# Changing a minibinder against a putative acetyltransferase

The starting design is a 66-residue, three-helix minibinder that lays its first and third helices against a putative acetyltransferase from Pseudomonadota.

Target sequence: MIHIRKSGRDDASALAAIWRDSVLATHDFLSRDDFIEIEKLVCEQYLLKAEIWVAVEDGRPVGFLGMTESHIDSLFIAPDQHGKGIGRQMIAHARALAGIPTVDVNEQNVQAVRFYRHMGFVETGRSPTDDQGRPYPLVHMRLGEQKPTDD

Starting design: SEAAELLRQVRRLKRKFRPRRDEAEKEAKDPESAFRNNPAIEFLAAMLPILRRVEQILEEEEEEEE

Structure prediction before any mutation:
């Protein structure tokens, strides 16, 4: 049984573990020093200060959703908890909070684009660059109002 | 200030961690990579929105300190 609640300070180490496990396979291109710098910013700034919602199963955090107003900053599910519909439940929670949540996804991150489309997000635009003018193509998406198959 | 130093760190990291164009194009054309994301792109897609949010938080903290 999954329950979603706002994070508290006691969640910090569990959320950090979810983040570390989720990025474990993909950070090898970074030097160890660079990863440590990012890890400190995530753990000491983001996870403690941002609006974070936590998916809990059997008293244990299994995923988290970071939001700024209606915008999704982050969505992480513990890797060993994938395939249980936790992501869908967290998107439903974002809809309950925001009405029409939005997200920006690098278009080259094919799995993430597919995930948000499957959840009912639709493309609203694209940007060829990040906020610093460097090539980083983004797809801007928002959640649609309803699934075609819902009654 | 502490917030200003952390802001410089965040901005440096954001500049450093864009995917290199040739590596992304090479991975996209590799037949075996058609079944998975480029690792650097996957990491950056997860991390750049977080770093942007940290930047916003620190900018707000620096404004409050002044």
């Amino acid at each position: 049984m999954i329950h979603i609640r706002k994070s508290g300070r006691d969640d910090a180490s569990a959320l950090a573990a979810i983040w570390r496990d989720s990025v474990l396979a993909t950070h090898d291109f970074l030097s160890r020093d660079d990863f440590i710098e990012i890890e400190k910013l995530v753990c000491e700034q983001y996870l403690l200060k941002a609006e974070i919602w936590v998916a809990v199963e059997d008293g244990r955090p299994v995923g988290f959703l970071g939001m700024t107003e209606s915008h999704i900053d982050s969505l992480f599910i513990a890797p060993d908890q994938h395939g249980k519909g936790i992501g869908r439940q967290m998107i439903a929670h974002a809809r309950a909070l925001a009405g029409i949540p939005t997200v920006d996804v690098n278009e080259q991150n094919v799995q993430a684009v597919r995930f948000y489309r499957h959840m009912g997000f639709v493309e609203t635009g694209r940007s060829p660059t990040d906020d610093q003018g460097r090539p980083y193509p983004l797809v801007h998406m928002r959640l649609g109002e309803q699934k075609p198959t819902d009654d | 200030s502490e917030a200003a130093e952390l802001l410089r760190q965040v901005r440096r990291l954001k500049r450093k961690f864009r995917p290199r164009r040739d590596e992304a194009e090479k991975e996209a054309k590799d037949p075996e990579s058609a079944f998975r994301n480029n690792p650097a792109i996957e990491f950056l897609a997860a991390m750049l929105p977080i770093l942007r949010r940290v930047e916003q938080i620190l900018e707000e903290e620096e404004e409050e300190e002044e």

On the binder's third helix, Phe43 nestles among target residues including Val23, Phe29 and Leu30, Met47 meets target Trp19, and Ile50 sits against target Tyr46, Ser74 and Phe76. The first helix covers target Ile38 and Leu41 and forms salt bridges with target Asp34, Glu37 and Asp131. All structures and binding effects here are computed, not measured.

## Step 1: Ala45Gln/Pro49His

Q: What do two larger, polar side chains do in the third helix?

A: Ala45Gln/Pro49His is predicted to diminish binding. Binder position 45 trades packing against target Asn109 for contact with target Tyr136 and a hydrogen bond to Asn106, while binder His49 bonds to the backbone of target Asp73. The binder shifts, however, and its Phe43 and Ala46 leave target Ile38 and Phe76. The new bonds may not repay that lost packing.

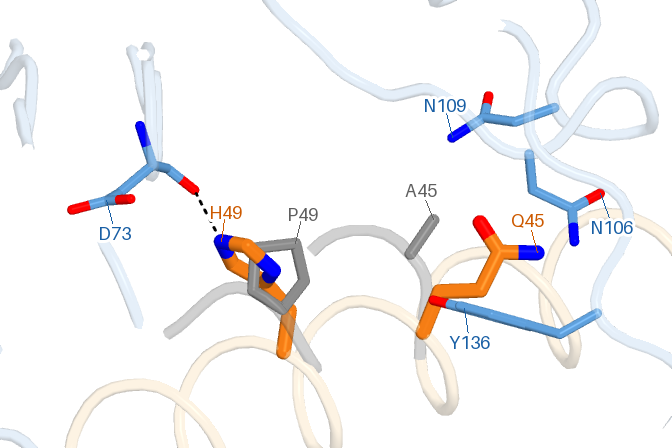
Ala45Gln/Pro49His near target Asp73, Asn106, Asn109 and Tyr136, with old side chains gray, new ones orange and target residues blue. Only one of the repeated predictions is pictured each time, with dashes for its possible hydrogen bonds; the text goes by what most predictions agree on, which may be fewer bonds.

## Step 2: Leu58Phe

Q: How does an aromatic ring fare late in the third helix?

A: Leu58Phe makes predicted binding much weaker. The leucine only grazes target Gln45, whereas phenylalanine presses against it and target Leu41. Binder Glu61 loses its packing against target Lys49. Crowding is possible, but the contacts hardly explain so large a drop.

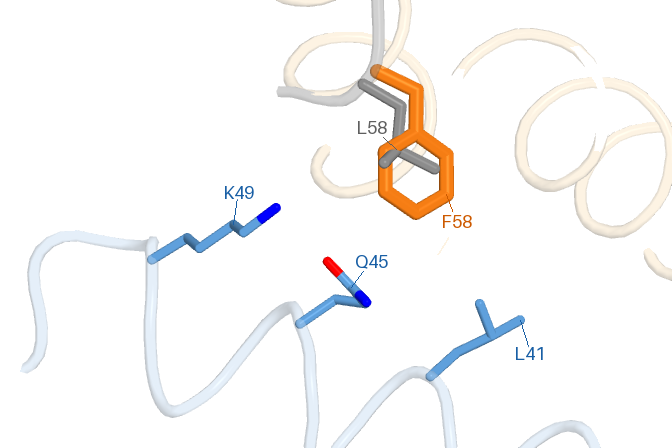
Leu58Phe beside target Leu41, Gln45 and Lys49.

## Step 3: Asn37Gln/Ile50Tyr

Q: What follows from lengthening a second-helix amide and making an interface isoleucine aromatic?

A: Asn37Gln/Ile50Tyr is predicted to diminish binding greatly. No reliable placement of the binder emerges, so its new contacts are unknown. Tyrosine may overfill the isoleucine's site against target Tyr46, Ser74 and Phe76. Binder Asn37 only brushes target Gln111, but its replacement could also contribute.

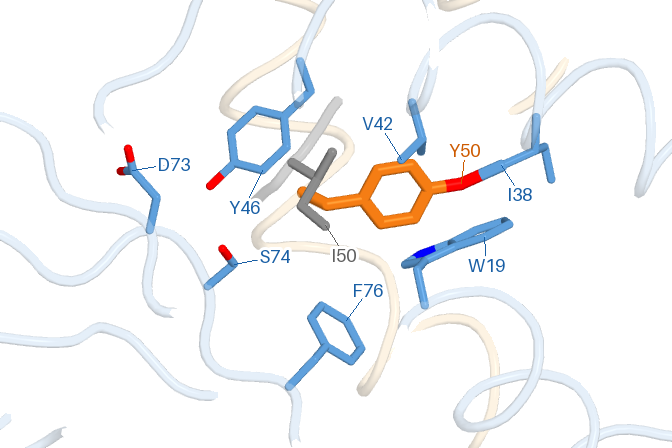
Ile50Tyr with target residues including Tyr46, Ser74 and Phe76.

## Step 4: Gln9Asn/Leu13Phe/Phe43Met

Q: What if the first helix gains a ring and a shorter amide while the third loses a ring?

A: Predicted binding is weaker with Gln9Asn/Leu13Phe/Phe43Met. Binder position 9 stays marginal, and Phe13 extends beyond target Ile38 to Asp34, Glu37 and Leu41. Binder Met43 keeps target Thr26 and Phe29 but gives up Val23, His27, Leu30 and Ile38. Underfilling that pocket is a plausible cause, though it is not tested alone.

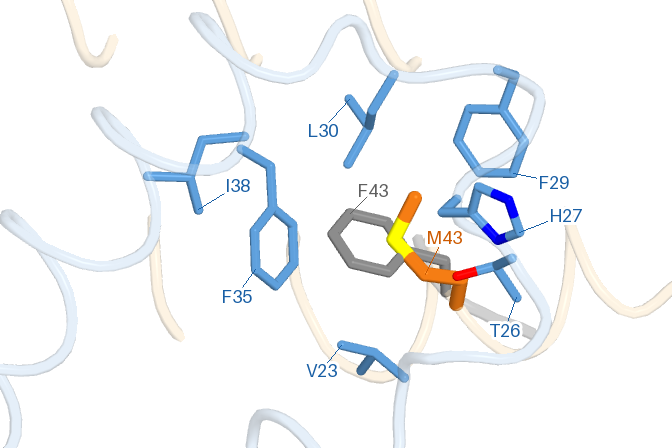
Phe43Met amid target Val23, Thr26, His27, Phe29, Leu30 and Ile38.

## Step 5: Ile57Tyr

Q: How does tyrosine compare with isoleucine toward the third helix's end?

A: Ile57Tyr is predicted to diminish binding. Both residues lie against target Lys49 and Ala50, so the ring finds no new partner. Binder Arg53 gains a salt bridge to target Asp73, but packing is lost elsewhere at target His27 and Lys49, suggesting that the bulk disturbs the fit.

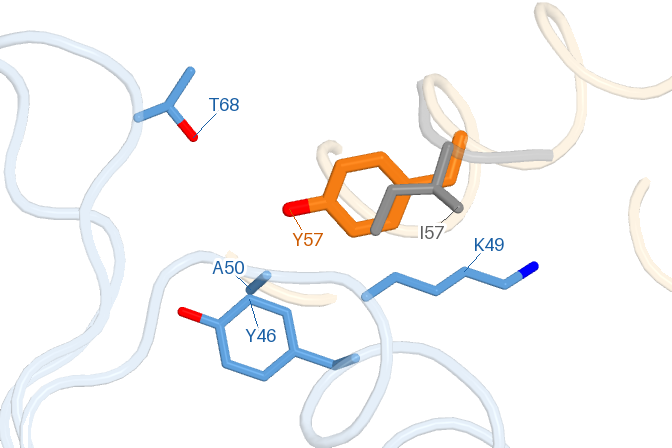
Ile57Tyr near target Tyr46, Lys49, Ala50 and Thr68.

## Step 6: Arg36Glu

Q: What does reversing a charge on the second helix do?

A: Arg36Glu gives weaker predicted binding. Neither side chain has a lasting target contact, so there is no direct explanation. Elsewhere, binder Phe43 slips from target Val23 and His27, while binder Met47 reaches target Ile38.

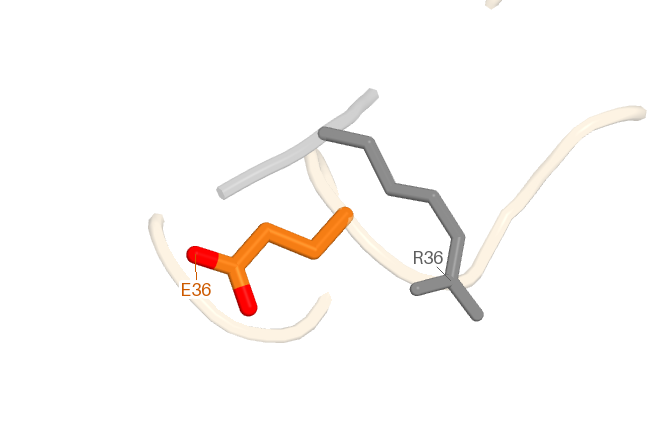
Arg36Glu, with no target residue close enough to draw.

## Step 7: Asn37Tyr/Leu48Val

Q: What comes of adding a second-helix ring and shortening a third-helix leucine?

A: Asn37Tyr/Leu48Val is predicted to diminish binding. Binder position 37 loses its faint contact with target Gln111. Binder Leu48 rests on target Tyr136, whereas valine only skims the nearby loop, and binder Arg18 and Pro19 also lose packing there. Looser coverage of this loop may be the cost.

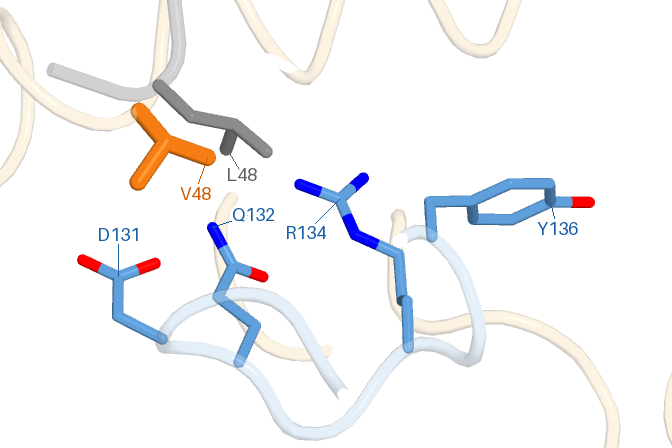
Leu48Val facing target Asp131, Gln132, Arg134 and Tyr136.

## Step 8: Lys14Leu/Phe17Tyr/Ala40Leu

Q: How do two new leucines and an added hydroxyl affect the interface?

A: Lys14Leu/Phe17Tyr/Ala40Leu leaves predicted binding about the same. Binder position 14 loses its salt bridge to target Asp131, position 17 trades packing on target Ile38 for a hydrogen bond to Asp34, and position 40 stays against target Phe29. Gains and losses may cancel, and the changes are not kept.

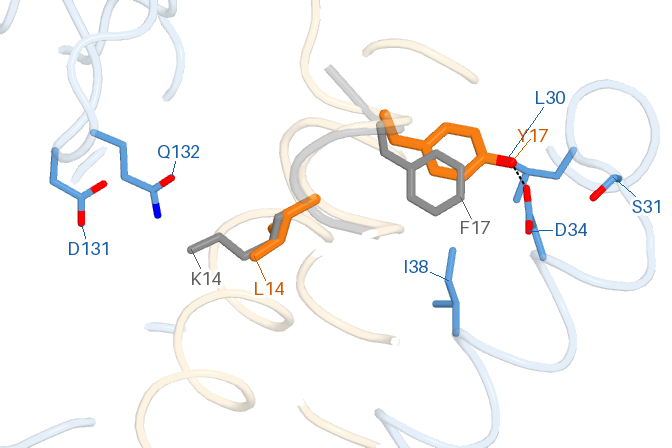
Lys14Leu/Phe17Tyr with target Leu30, Asp34, Ile38, Asp131 and Gln132.

## Step 9: Arg15Glu/Asn37Tyr

Q: What if the tyrosine from step 7 accompanies a first-helix charge reversal?

A: Predicted binding is weaker for Arg15Glu/Asn37Tyr. Binder Arg15 lies against target Arg134 despite their like charges, and glutamate loses that contact without forming a salt bridge. Binder Tyr37 only grazes target Thr26. Both variants containing this tyrosine fare worse, but neither isolates it.

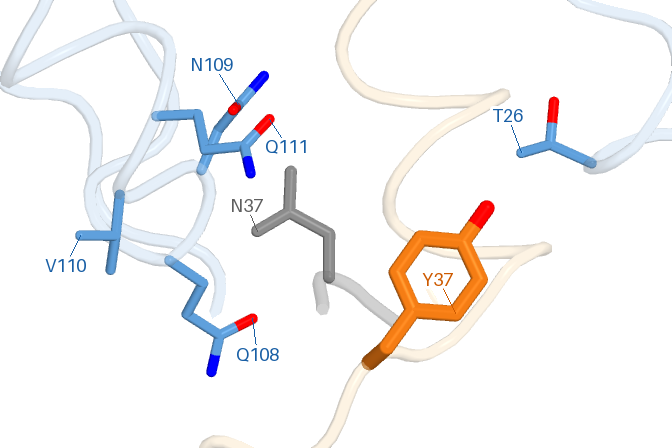
Asn37Tyr near target Thr26, Gln108, Asn109 and Gln111.

## Step 10: Glu25Leu

Q: What happens when a first-helix glutamate becomes hydrophobic?

A: Glu25Leu is predicted to boost binding, and this design replaces the starting one as the current lead. Neither residue touches the target consistently, so the effect seems indirect. Binder Glu27 and Pro31 take over from Pro19 at target Tyr136, with Glu27 forming a hydrogen bond. Leucine may alter how this end of the binder settles.

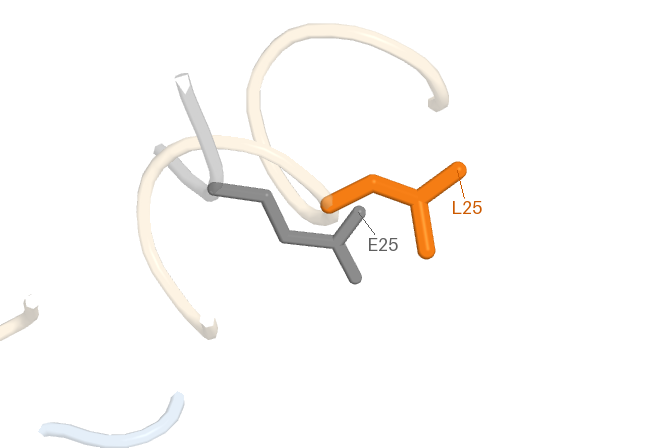
Glu25Leu with the old binder laid onto the new pose and no target residue near enough to draw.

## Step 11: Phe35Tyr/Glu42Gln

Q: How does the current lead respond to an added hydroxyl and a neutralized acid?

A: Phe35Tyr/Glu42Gln makes predicted binding stronger, and both changes carry forward. On the binder's second helix, Tyr35 keeps target Gln108 and Asn109, leaves Asn106 and Tyr136, and adds a hydrogen bond to Asn109. Binder position 42 stays against target Thr26, while binder Arg21 gains a salt bridge to target Asp130. Better polar pairing may help, though neither change can be credited alone.

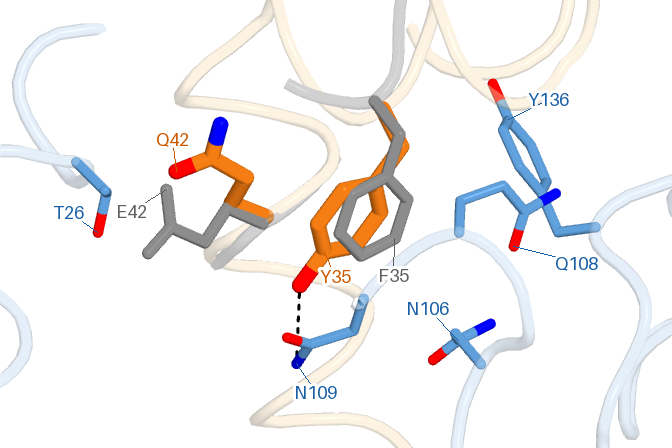
Phe35Tyr/Glu42Gln with target Thr26, Asn106, Gln108, Asn109 and Tyr136.

## Step 12: Lys14Arg/Ile57Ala

Q: What results from swapping basic residues in the first helix and trimming a third-helix isoleucine?

A: Lys14Arg/Ile57Ala is predicted to diminish binding sharply. Binder Arg14 adds a salt bridge to target Asp131 and a backbone hydrogen bond with target Gln132. Alanine, however, scarcely reaches target Lys49 and loses Ala50. That missing packing may outweigh the polar gains, although binder Arg21 and Leu25 also lose contacts.

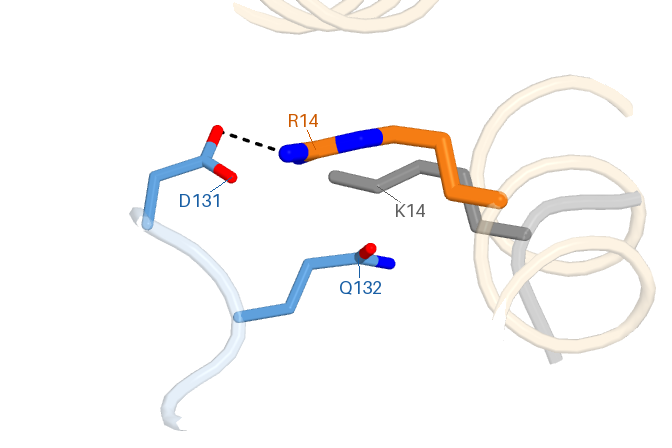
Lys14Arg beside target Asp131 and Gln132.

## Step 13: Pro19Ala/Lys29Gly/Leu44Tyr

Q: What if a helix loses its proline, a loop gains glycine and an interface leucine becomes aromatic?

A: Pro19Ala/Lys29Gly/Leu44Tyr is predicted to boost binding, and all three join the current lead. Binder positions 19 and 29 have no lasting target contact before or after, and Tyr44 meets target Phe29 as leucine does. Binder Asp22 and Arg36 gain contact with target Tyr136 and Gln111, respectively. Alanine may steady the helix, glycine ease the turn, or tyrosine suit its aromatic neighbor, but their effects are not separated.

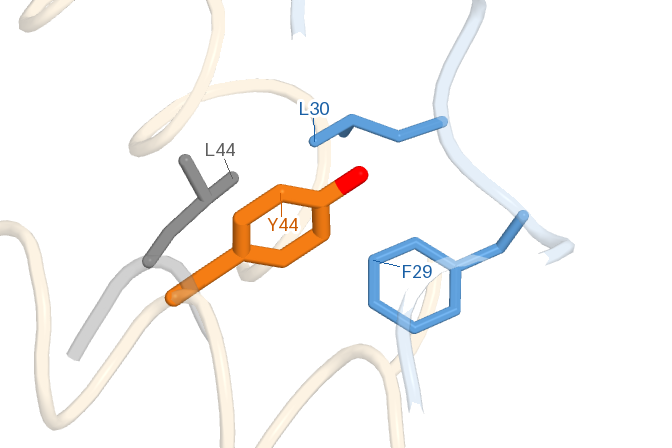
Leu44Tyr beside target Phe29 and Leu30.

## Step 14: Val54Leu

Q: How does a slightly longer aliphatic side chain fare in the third helix?

A: Predicted binding is essentially unchanged by Val54Leu, so the current lead stands. Leucine keeps valine's contacts with target Gln45 and Tyr46 and adds Leu41. The site appears to accept either size.

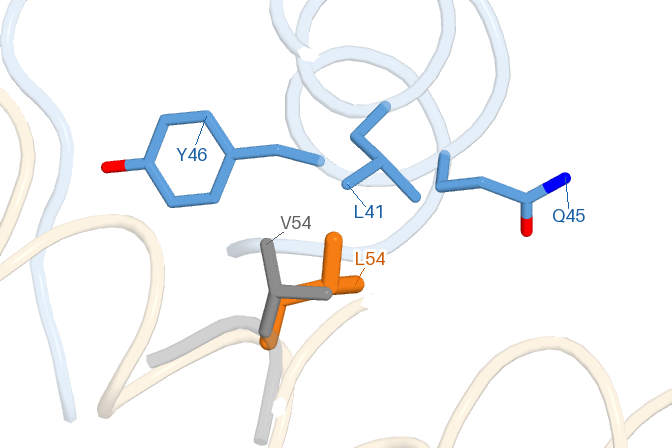
Val54Leu against target Leu41, Gln45 and Tyr46.

## Step 15: Arg18Gln

Q: What does removing a positive charge beside a target arginine do?

A: Arg18Gln leaves predicted binding about level and is not kept. Glutamine preserves the packing against target Gln132 and Arg134 without the like charge, suggesting that the repulsion costs little.

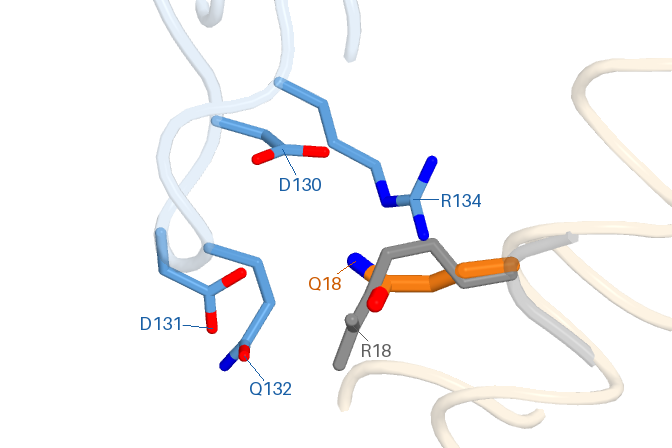
Arg18Gln near target Asp130, Asp131, Gln132 and Arg134.

## Step 16: Arg36Glu

Q: What does the charge reversal from step 6 do in the current lead?

A: Arg36Glu now leaves predicted binding about the same, and arginine stays. Arginine rests against target Gln111, which glutamate only brushes. The contacts do not explain the contrast with step 6, but the effect appears to depend on the surrounding design.

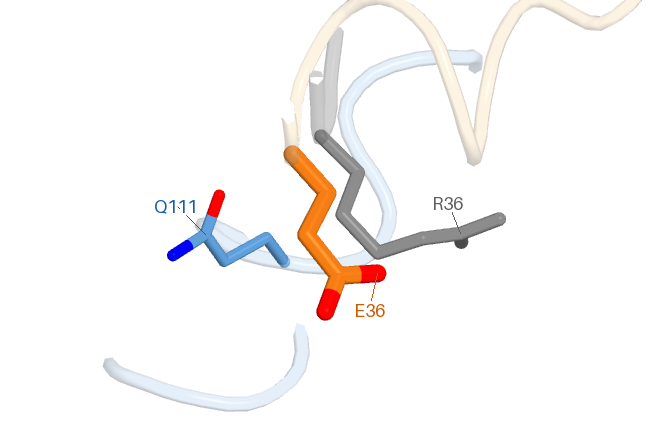
Arg36Glu beside target Gln111.

## The final design

The best design overall comes from step 13. It carries Pro19Ala/Glu25Leu/Lys29Gly/Phe35Tyr/Glu42Gln/Leu44Tyr, has a confidently modelled interface, and is predicted to bind far more strongly than the starting design.

Final sequence: SEAAELLRQVRRLKRKFRARRDEALKEAGDPESAYRNNPAIQFYAAMLPILRRVEQILEEEEEEEE

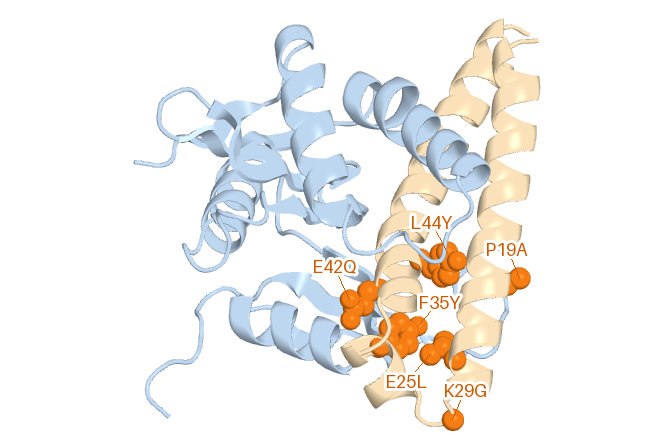
The final complex, with the target pale blue, the binder pale orange and side chains that differ from the start as orange spheres.

## What this target wants from a binder

The predictions favor a closely fitted hydrophobic face on the third helix. Binder Phe43 lies against target Val23, Phe29 and Leu30, flexible Met47 against target Trp19, Ile38 and Phe76, and branched Ile50 against target Tyr46 and Phe76. Binder position 54 accepts valine or leucine, while isoleucine fares best of the residues tried at 57.

Around this core, the favored design covers target Leu30, Ile38 and Leu41 with its nonpolar Val10, Leu13 and Phe17. Its basic Arg12, Lys16, Arg21 and Arg52 pair with target Glu37, Asp34, Asp130 and Asp131, respectively, although these four are never varied. Leucine at binder position 25, which ends up against target Tyr136, is the only change predicted to help on its own. Binder Tyr35 and Tyr44 are favored as parts of combinations.

The predictions argue against aromatic bulk at binder positions 57 and 58. Less directly, through combined changes, they argue against tyrosine at 37 or 50 and smaller side chains at 43, 48 or 57. Extra hydrogen bonds and salt bridges are no assurance of stronger predicted binding when core packing is lost.